Q: What is the target, and where does the binder sit?

A: It is an acyl carrier protein from Chloroflexota. The site is a methionine-rich patch of helices and loops, edged by aspartates. Every structure and outcome here is computed, with no experimental confirmation.

Q: The target sequence is MNGASILETTDTQITDKVRDVLAATFNVDASEVSPELEFGDLPQWDSMGHMDVMMALEESFGFEINAETISDLTSIALIVEHVNRKK

The starting minibinder, our first parent sequence, is SPKLEAIRSLVKKLIEILKEAGMEDSDPYRRAEKLLKAVEKAIEEGEKEEEKILDLIRKRFDIIFDAIMKTKGDEAAQEALVRVALALHRVKMQ

Backbone model:
């Protein structure tokens, strides 16, 4: 019974966690970070803000910061997809 | 100012990476040279210009992303550019 994993994460829970990471990074409420948010949709998500996001995501989810992830992870949906592939 | 000197060094490194990658005629190269001149002028005029250069670095940080995209297939150049991006970000955030 207790061996069943409460630790399993759904796509909705991963999306909400990513939204919380971005909201904390941008210092805004999570309600301002829609699940469809993309690079440039908020003034805080500019080129330098993207580096803030990448560092926060590395800390939260443990993936690498490199040319591929910097250029590919430009929306919450793409970030969630990447997290799912690493887990 | 130690911050402006670190920024100058990193922008010079960005230019050197792009030159070595054969990108002397590219938009990111031209924009990086323009940024270097602004940083050097601020160093001459003293630390009262520091906050303005930090804001400019934020506004022009896309130069590095453009460079990363334009060096696709040149792994060594891309890795060096990512290191400059991380270093510049770190200096600005301090």
């Amino acid at each position: 019974m207790n061996g069943a994993s409460i630790l399993e994460t759904t796509d909705t829970q991963i999306t909400d966690k990513v939204r919380d990471v971005l909201a904390a990074t941008f210092n805004v409420d999570a309600s301002e970070v829609s699940p469809e948010l993309e690079f440039g949709d908020l003034p805080q998500w500019d080129s330098m803000g993207h580096m803030d996001v990448m560092m926060a995501l590395e800390e939260s989810f443990g993936f690498e910061i490199n040319a591929e992830t910097i250029s590919d992870l430009t929306s919450i949906a793409l970030i969630v997809e990447h997290v799912n592939r690493k887990k | 100012s130690p911050k402006l000197e670190a920024i100058r060094s990193l922008v010079k490194k960005l230019i050197e990476i792009l030159k070595e990658a054969g990108m002397e005629d590219s938009d990111p190269y031209r924009r990086a040279e323009k940024l270097l001149k602004a940083v050097e002028k601020a160093i001459e005029e003293g630390e009262k210009e520091e906050e303005k250069i930090l804001d400019l670095i934020r506004k022009r940080f896309d130069i590095i992303f453009d460079a990363i995209m334009k060096t696709k297939g040149d792994e060594a150049a891309q890795e060096a550019l990512v290191r400059v991006a991380l270093a510049l970000h770190r200096v600005k955030m301090q």

What happens when binder Met69, against target Ser71, goes to Gln, and Leu86, against target Met51, goes to Ser?

A: The modelled interface deteriorates sharply. Both new side chains only graze those partners, and the binder shifts. Losing nonpolar packing probably hurts, though neither substitution is tested alone.

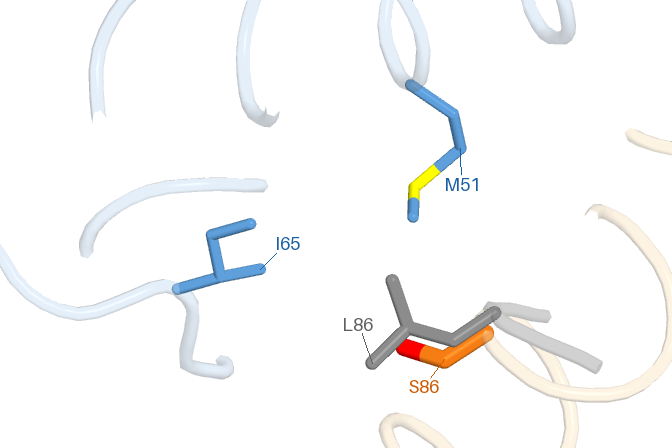
Leu86 to Ser near target Met51 and Ile65, with the old side chain gray, the new one orange and target residues blue. The close-ups each come from a single predicted structure, whose polar contacts are dashed; the text goes by what most predictions agree on, which may be fewer bonds.

Q: What about Glu20 to Ser, away from the target, with Phe65 to Met? Phe65 lies against target Ser47, His50, Met51 and Ile70.

A: The pair is predicted to be harmless, but no better, so the parent sequence stays. Met65 keeps those partners except Ile70, suggesting that a flexible nonpolar chain can replace the ring.

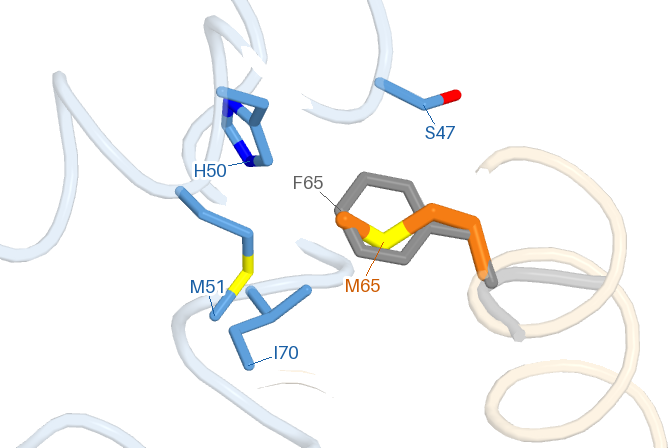
Phe65 to Met beside target Ser47, His50, Met51 and Ile70.

Q: Take Arg58 to Lys, Leu86 to Gln and His89 to Val. On the target, Arg58 forms a salt bridge with Asp46 and touches Met48, Leu86 meets Met51, and His89 covers Met48 and Met51 while hydrogen bonding to Asp52.

A: The predicted effect is strongly negative, and no reliable binding arrangement emerges. Valine cannot supply that hydrogen bond and glutamine puts polarity beside a methionine; either may contribute.

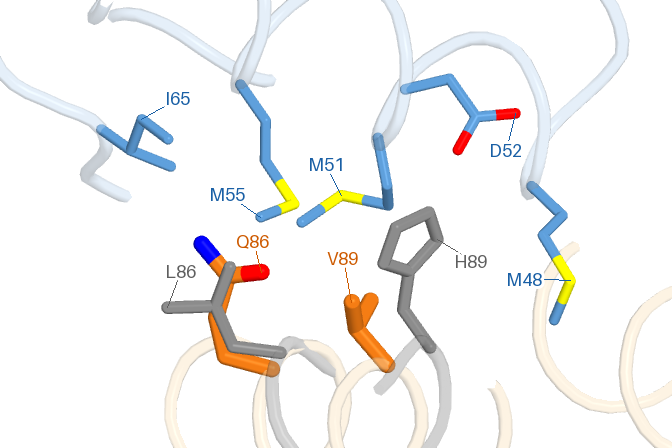
His89 to Val and Leu86 to Gln, overlaid on the parent's pose near target Met48, Met51 and Asp52.

Q: And Pro2 to Ser, Phe65 to Met and Met69 to Ile? Pro2 is off the interface, Phe65 covers the patch around target His50, and Met69 meets target Ser71.

A: The modelled interface improves, and this becomes the parent sequence. Met65 rests on target His50 and Ile70, Ile69 only brushes Ser71, and Ser2 makes no lasting contact. These contacts do not explain the gain, and no single substitution can claim it.

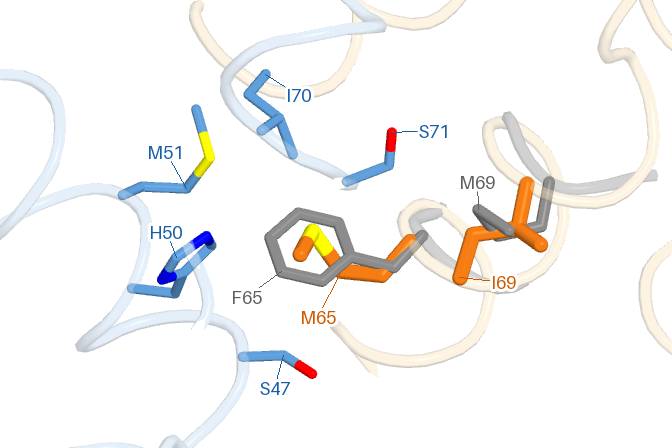
Phe65 to Met and Met69 to Ile near target His50, Ile70 and Ser71.

Q: Suppose Arg58 goes to Ala, Asp62 to Val and Gln78 to Glu. Arg58 pairs with target Asp46, Asp62 grazes target Ser47, and Gln78 rests on target Ala67.

A: That is computed to be highly unfavorable, leaving the binder's placement uncertain. Alanine cannot form the salt bridge, and a new glutamate may be unwelcome near this acidic target.

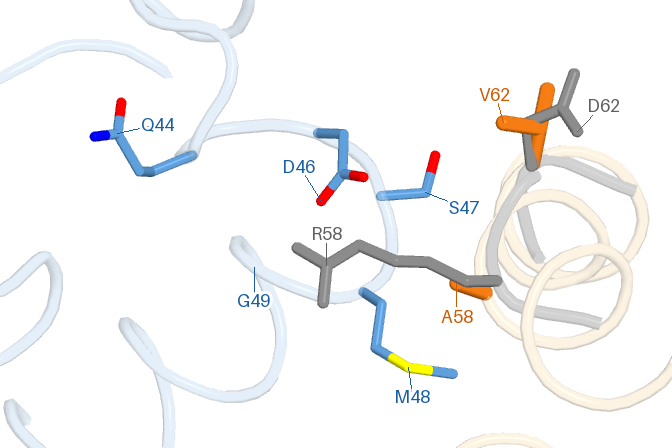
Arg58 to Ala and Asp62 to Val, overlaid on the parent's pose near target Asp46, Ser47 and Met48.

Q: How about Phe61 to Leu, Ile68 to Val and Lys92 to Leu? Phe61 spans target Ser47, Met48 and Met51, Ile68 meets Ala67, and Lys92 meets Met48.

A: This design is inferior by the score. Val68 and Leu92 keep their partners, but Leu61 reaches only Met48. Despite new packing elsewhere, binder Arg58 loses its contacts and Met65 leaves target Ile70. Leucine may be too small to replace the ring.

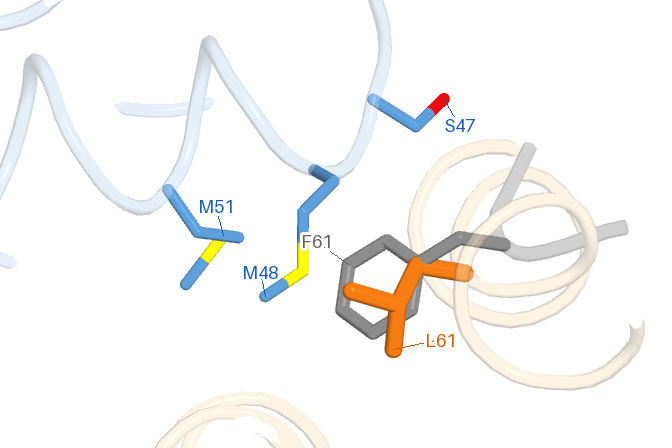
Phe61 to Leu beside target Ser47, Met48 and Met51.

Q: What of Ile57 to Met with Met65 back to Phe? Ile57 skims target Met48, and Met65 sits on target His50 and Ile70.

A: The predicted effect is heavily negative. Met57 has no stable contact, while Phe65 adds target Phe39 and Ser47. New polar contacts appear, but binder Leu86 loses target Met51 and His89 loses Met48. Extra contacts evidently need not mean a better fit.

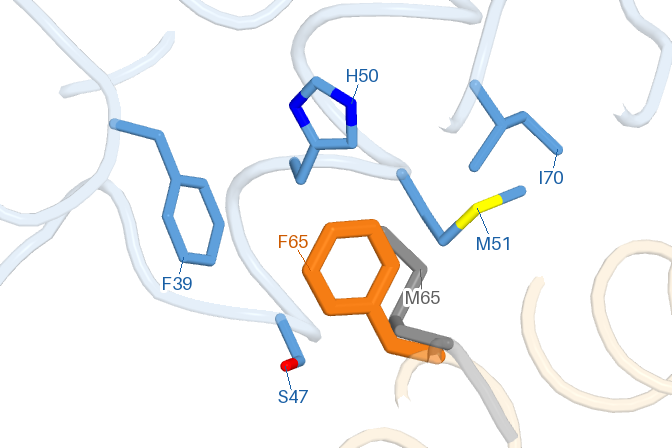
Met65 to Phe among target Phe39, Ser47, His50 and Ile70.

Q: Consider Ile57 to Val, Ile68 to Tyr and Leu86 to Ala. The old residues lie by target Met48, Ala67 and Met51, respectively.

A: They are predicted to be very harmful together, with no dependable docking. Tyrosine may crowd Ala67, while the smaller residues could leave gaps.

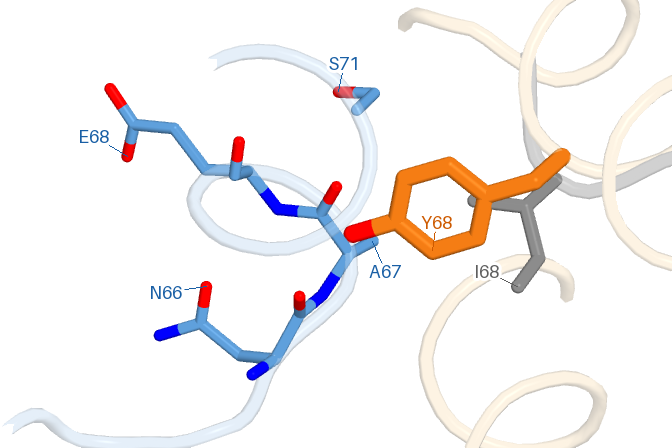
Ile68 to Tyr, overlaid on the parent's pose near target Asn66, Ala67 and Ser71.

Q: What if Phe61 goes to Thr, Asp62 to Glu and Met65 to Tyr? Together they face target Ser47, Met48, His50, Met51 and Ile70.

A: The modelled interface deteriorates badly, and the binder finds no convincing position. Threonine probably covers the methionines poorly, though the other substitutions may share the blame.

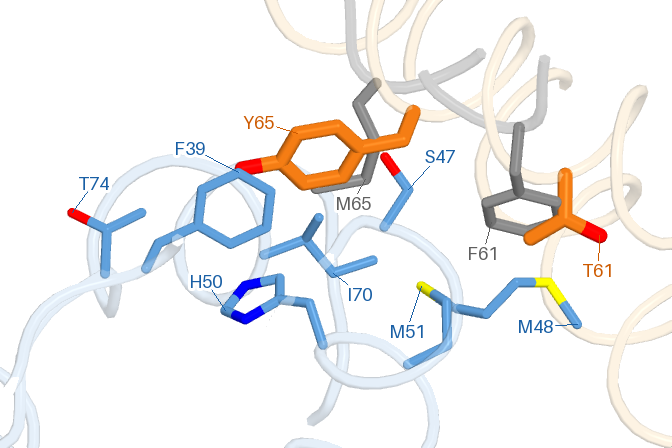
Phe61 to Thr and Met65 to Tyr near target Met48, His50, Met51 and Ile70.

Q: And Phe61 to Asn with Asp62 to Ser, where the ring covers target Met48 and Met51 and both residues neighbor Ser47?

A: This is far inferior by the score, again without a trustworthy arrangement. A small polar amide seems ill suited to the greasy methionines.

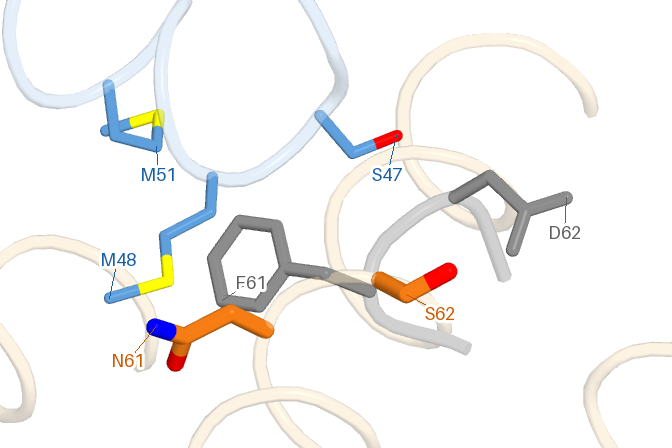
Phe61 to Asn and Asp62 to Ser beside target Ser47, Met48 and Met51.

Q: How do Lys37 to Asn, Met65 to Phe and His89 to Tyr fare? Lys37 is off the interface and Met65 meets target His50 and Ile70. His89 touches target Met48, Met51 and Met55 and hydrogen bonds to Asp52.

A: The combination is computed to be unfavorable. Tyr89 keeps those contacts, hydrogen bond included, Phe65 adds target Ser47, and Asn37 stays clear. The contacts leave the decline unexplained.

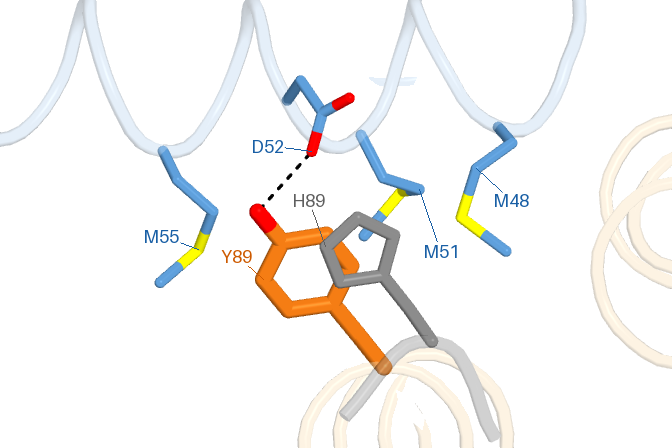
His89 to Tyr beside target Met48, Met51, Asp52 and Met55.

Q: Take Ile57 to Met and Phe61 to Leu, both by target Met48, plus Gln78 to Val, by target Ala67.

A: The predicted effect is severely negative, and the binder cannot be placed reliably. This fits a need for the ring at 61, without isolating it.

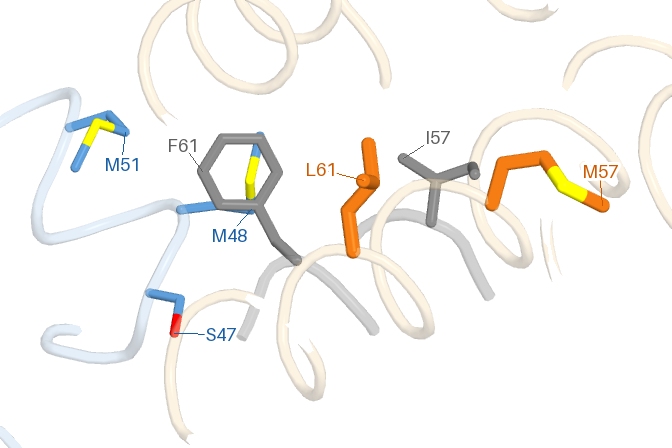
Phe61 to Leu and Ile57 to Met near target Ser47, Met48 and Met51.

Q: What about Lys59 to Ile, Met65 to Phe and Val82 to Phe? Lys59 has no target partner, Met65 meets target His50 and Ile70, and Val82 nestles against Asn66, Ala67 and Ile70.

A: The modelled interface deteriorates greatly. Ile59 stays clear, Phe65 adds target Ser47 and Met51, Phe82 adds target Ile65, and binder Lys72 pairs with target Asp72. Two rings around Ile70 may be too bulky.

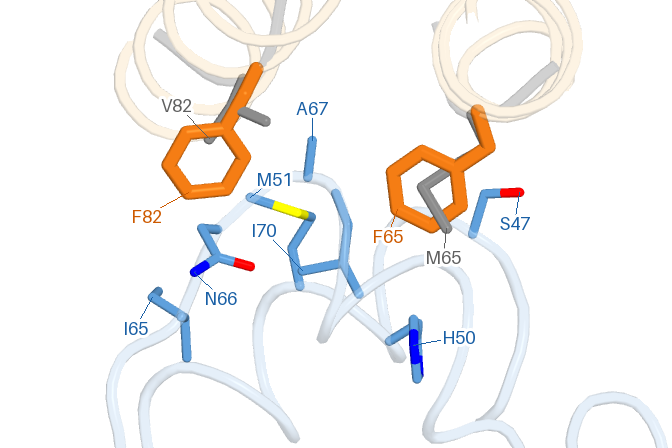
Met65 to Phe and Val82 to Phe near target His50, Ile65, Ala67 and Ile70.

Q: Suppose Phe61 goes to Ile, Met65 to Ala and Leu86 to Phe. Phe61 and Leu86 share target Met51, while Met65 covers target His50 and Ile70.

A: That is predicted to be very harmful, yielding no credible complex. All remain nonpolar, so shape probably matters as well as greasiness.

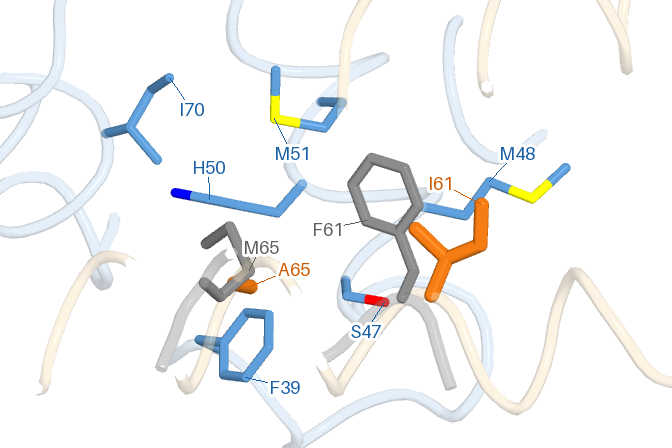
Phe61 to Ile and Met65 to Ala near target Met48, His50, Met51 and Ile70.

Q: And Ile57 to Val, Arg58 to Tyr and Val82 to Ala? Ile57 skims target Met48, Arg58 bridges to Asp46, and Val82 meets Asn66, Ala67 and Ile70.

A: The result is computed to be strongly unfavorable. Val57 loses touch, Tyr58 keeps only Met48, and Ala82 only Ala67. The missing salt bridge and thinner packing are both plausible causes.

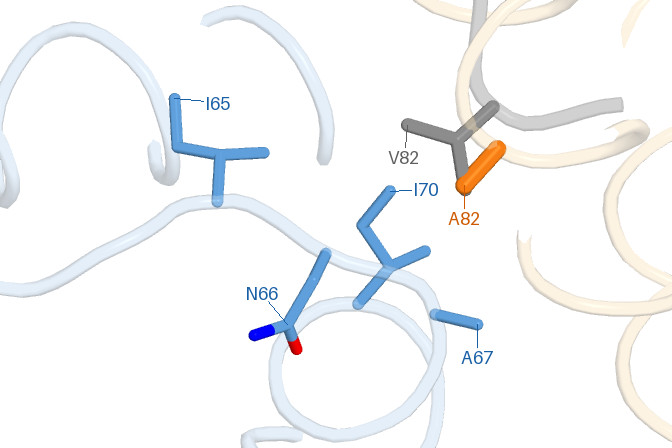
Val82 to Ala near target Asn66, Ala67 and Ile70.

Q: What happens with Lys34 to Glu and Arg60 to Phe? Neither old residue holds a target contact.

A: This design is superior by the score and becomes the parent sequence. The new residues make no lasting contact either. Yet binder Asp62 gains a hydrogen bond to target Ser47, Ile68 reaches Ile70 and Ala85 reaches Met51, while Leu86 leaves Met51 and His89 leaves Met48. The effect is presumably indirect, perhaps through helix packing.

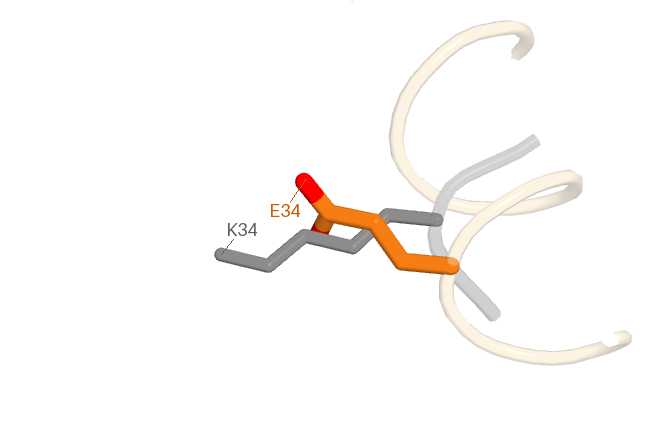
Lys34 to Glu, with no target residue close enough to draw.

Q: Which design is best overall?

A: That one, with a confidently modelled interface far superior by the score to the start. It carries Pro2 to Ser, Lys34 to Glu, Arg60 to Phe, Phe65 to Met and Met69 to Ile.

Its sequence is SSKLEAIRSLVKKLIEILKEAGMEDSDPYRRAEELLKAVEKAIEEGEKEEEKILDLIRKFFDIIMDAIIKTKGDEAAQEALVRVALALHRVKMQ

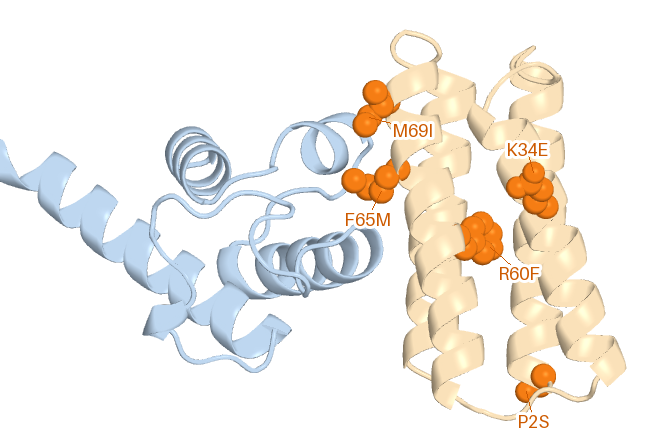
The final complex, target pale blue and binder pale orange, with side chains that differ from the start as orange spheres.

Q: So what does this target want from a binder?

A: The predictions favor a fitted nonpolar core on the binder's third and fourth helices: aromatic Phe61 over target Met48 and Met51, flexible Met65 on His50 and Ile70, and medium-sized Ile68 and Val82 around Ala67 and Ile70. Gln78 also rests on target Ala67, and little Ala85 on Met51. Leu86 seems worth keeping, although it ends without a steady contact.

At the rim, they favor charged and hydrogen-bonding partners: binder Arg58 for target Asp46, Asp62 for Ser47, and His89 and Lys92 for Asp52.

They disfavor designs that shrink Phe61, replace Arg58, make position 86 polar or put large rings at 68 or 82. Since the substitutions come in groups, each of these preferences is an inference.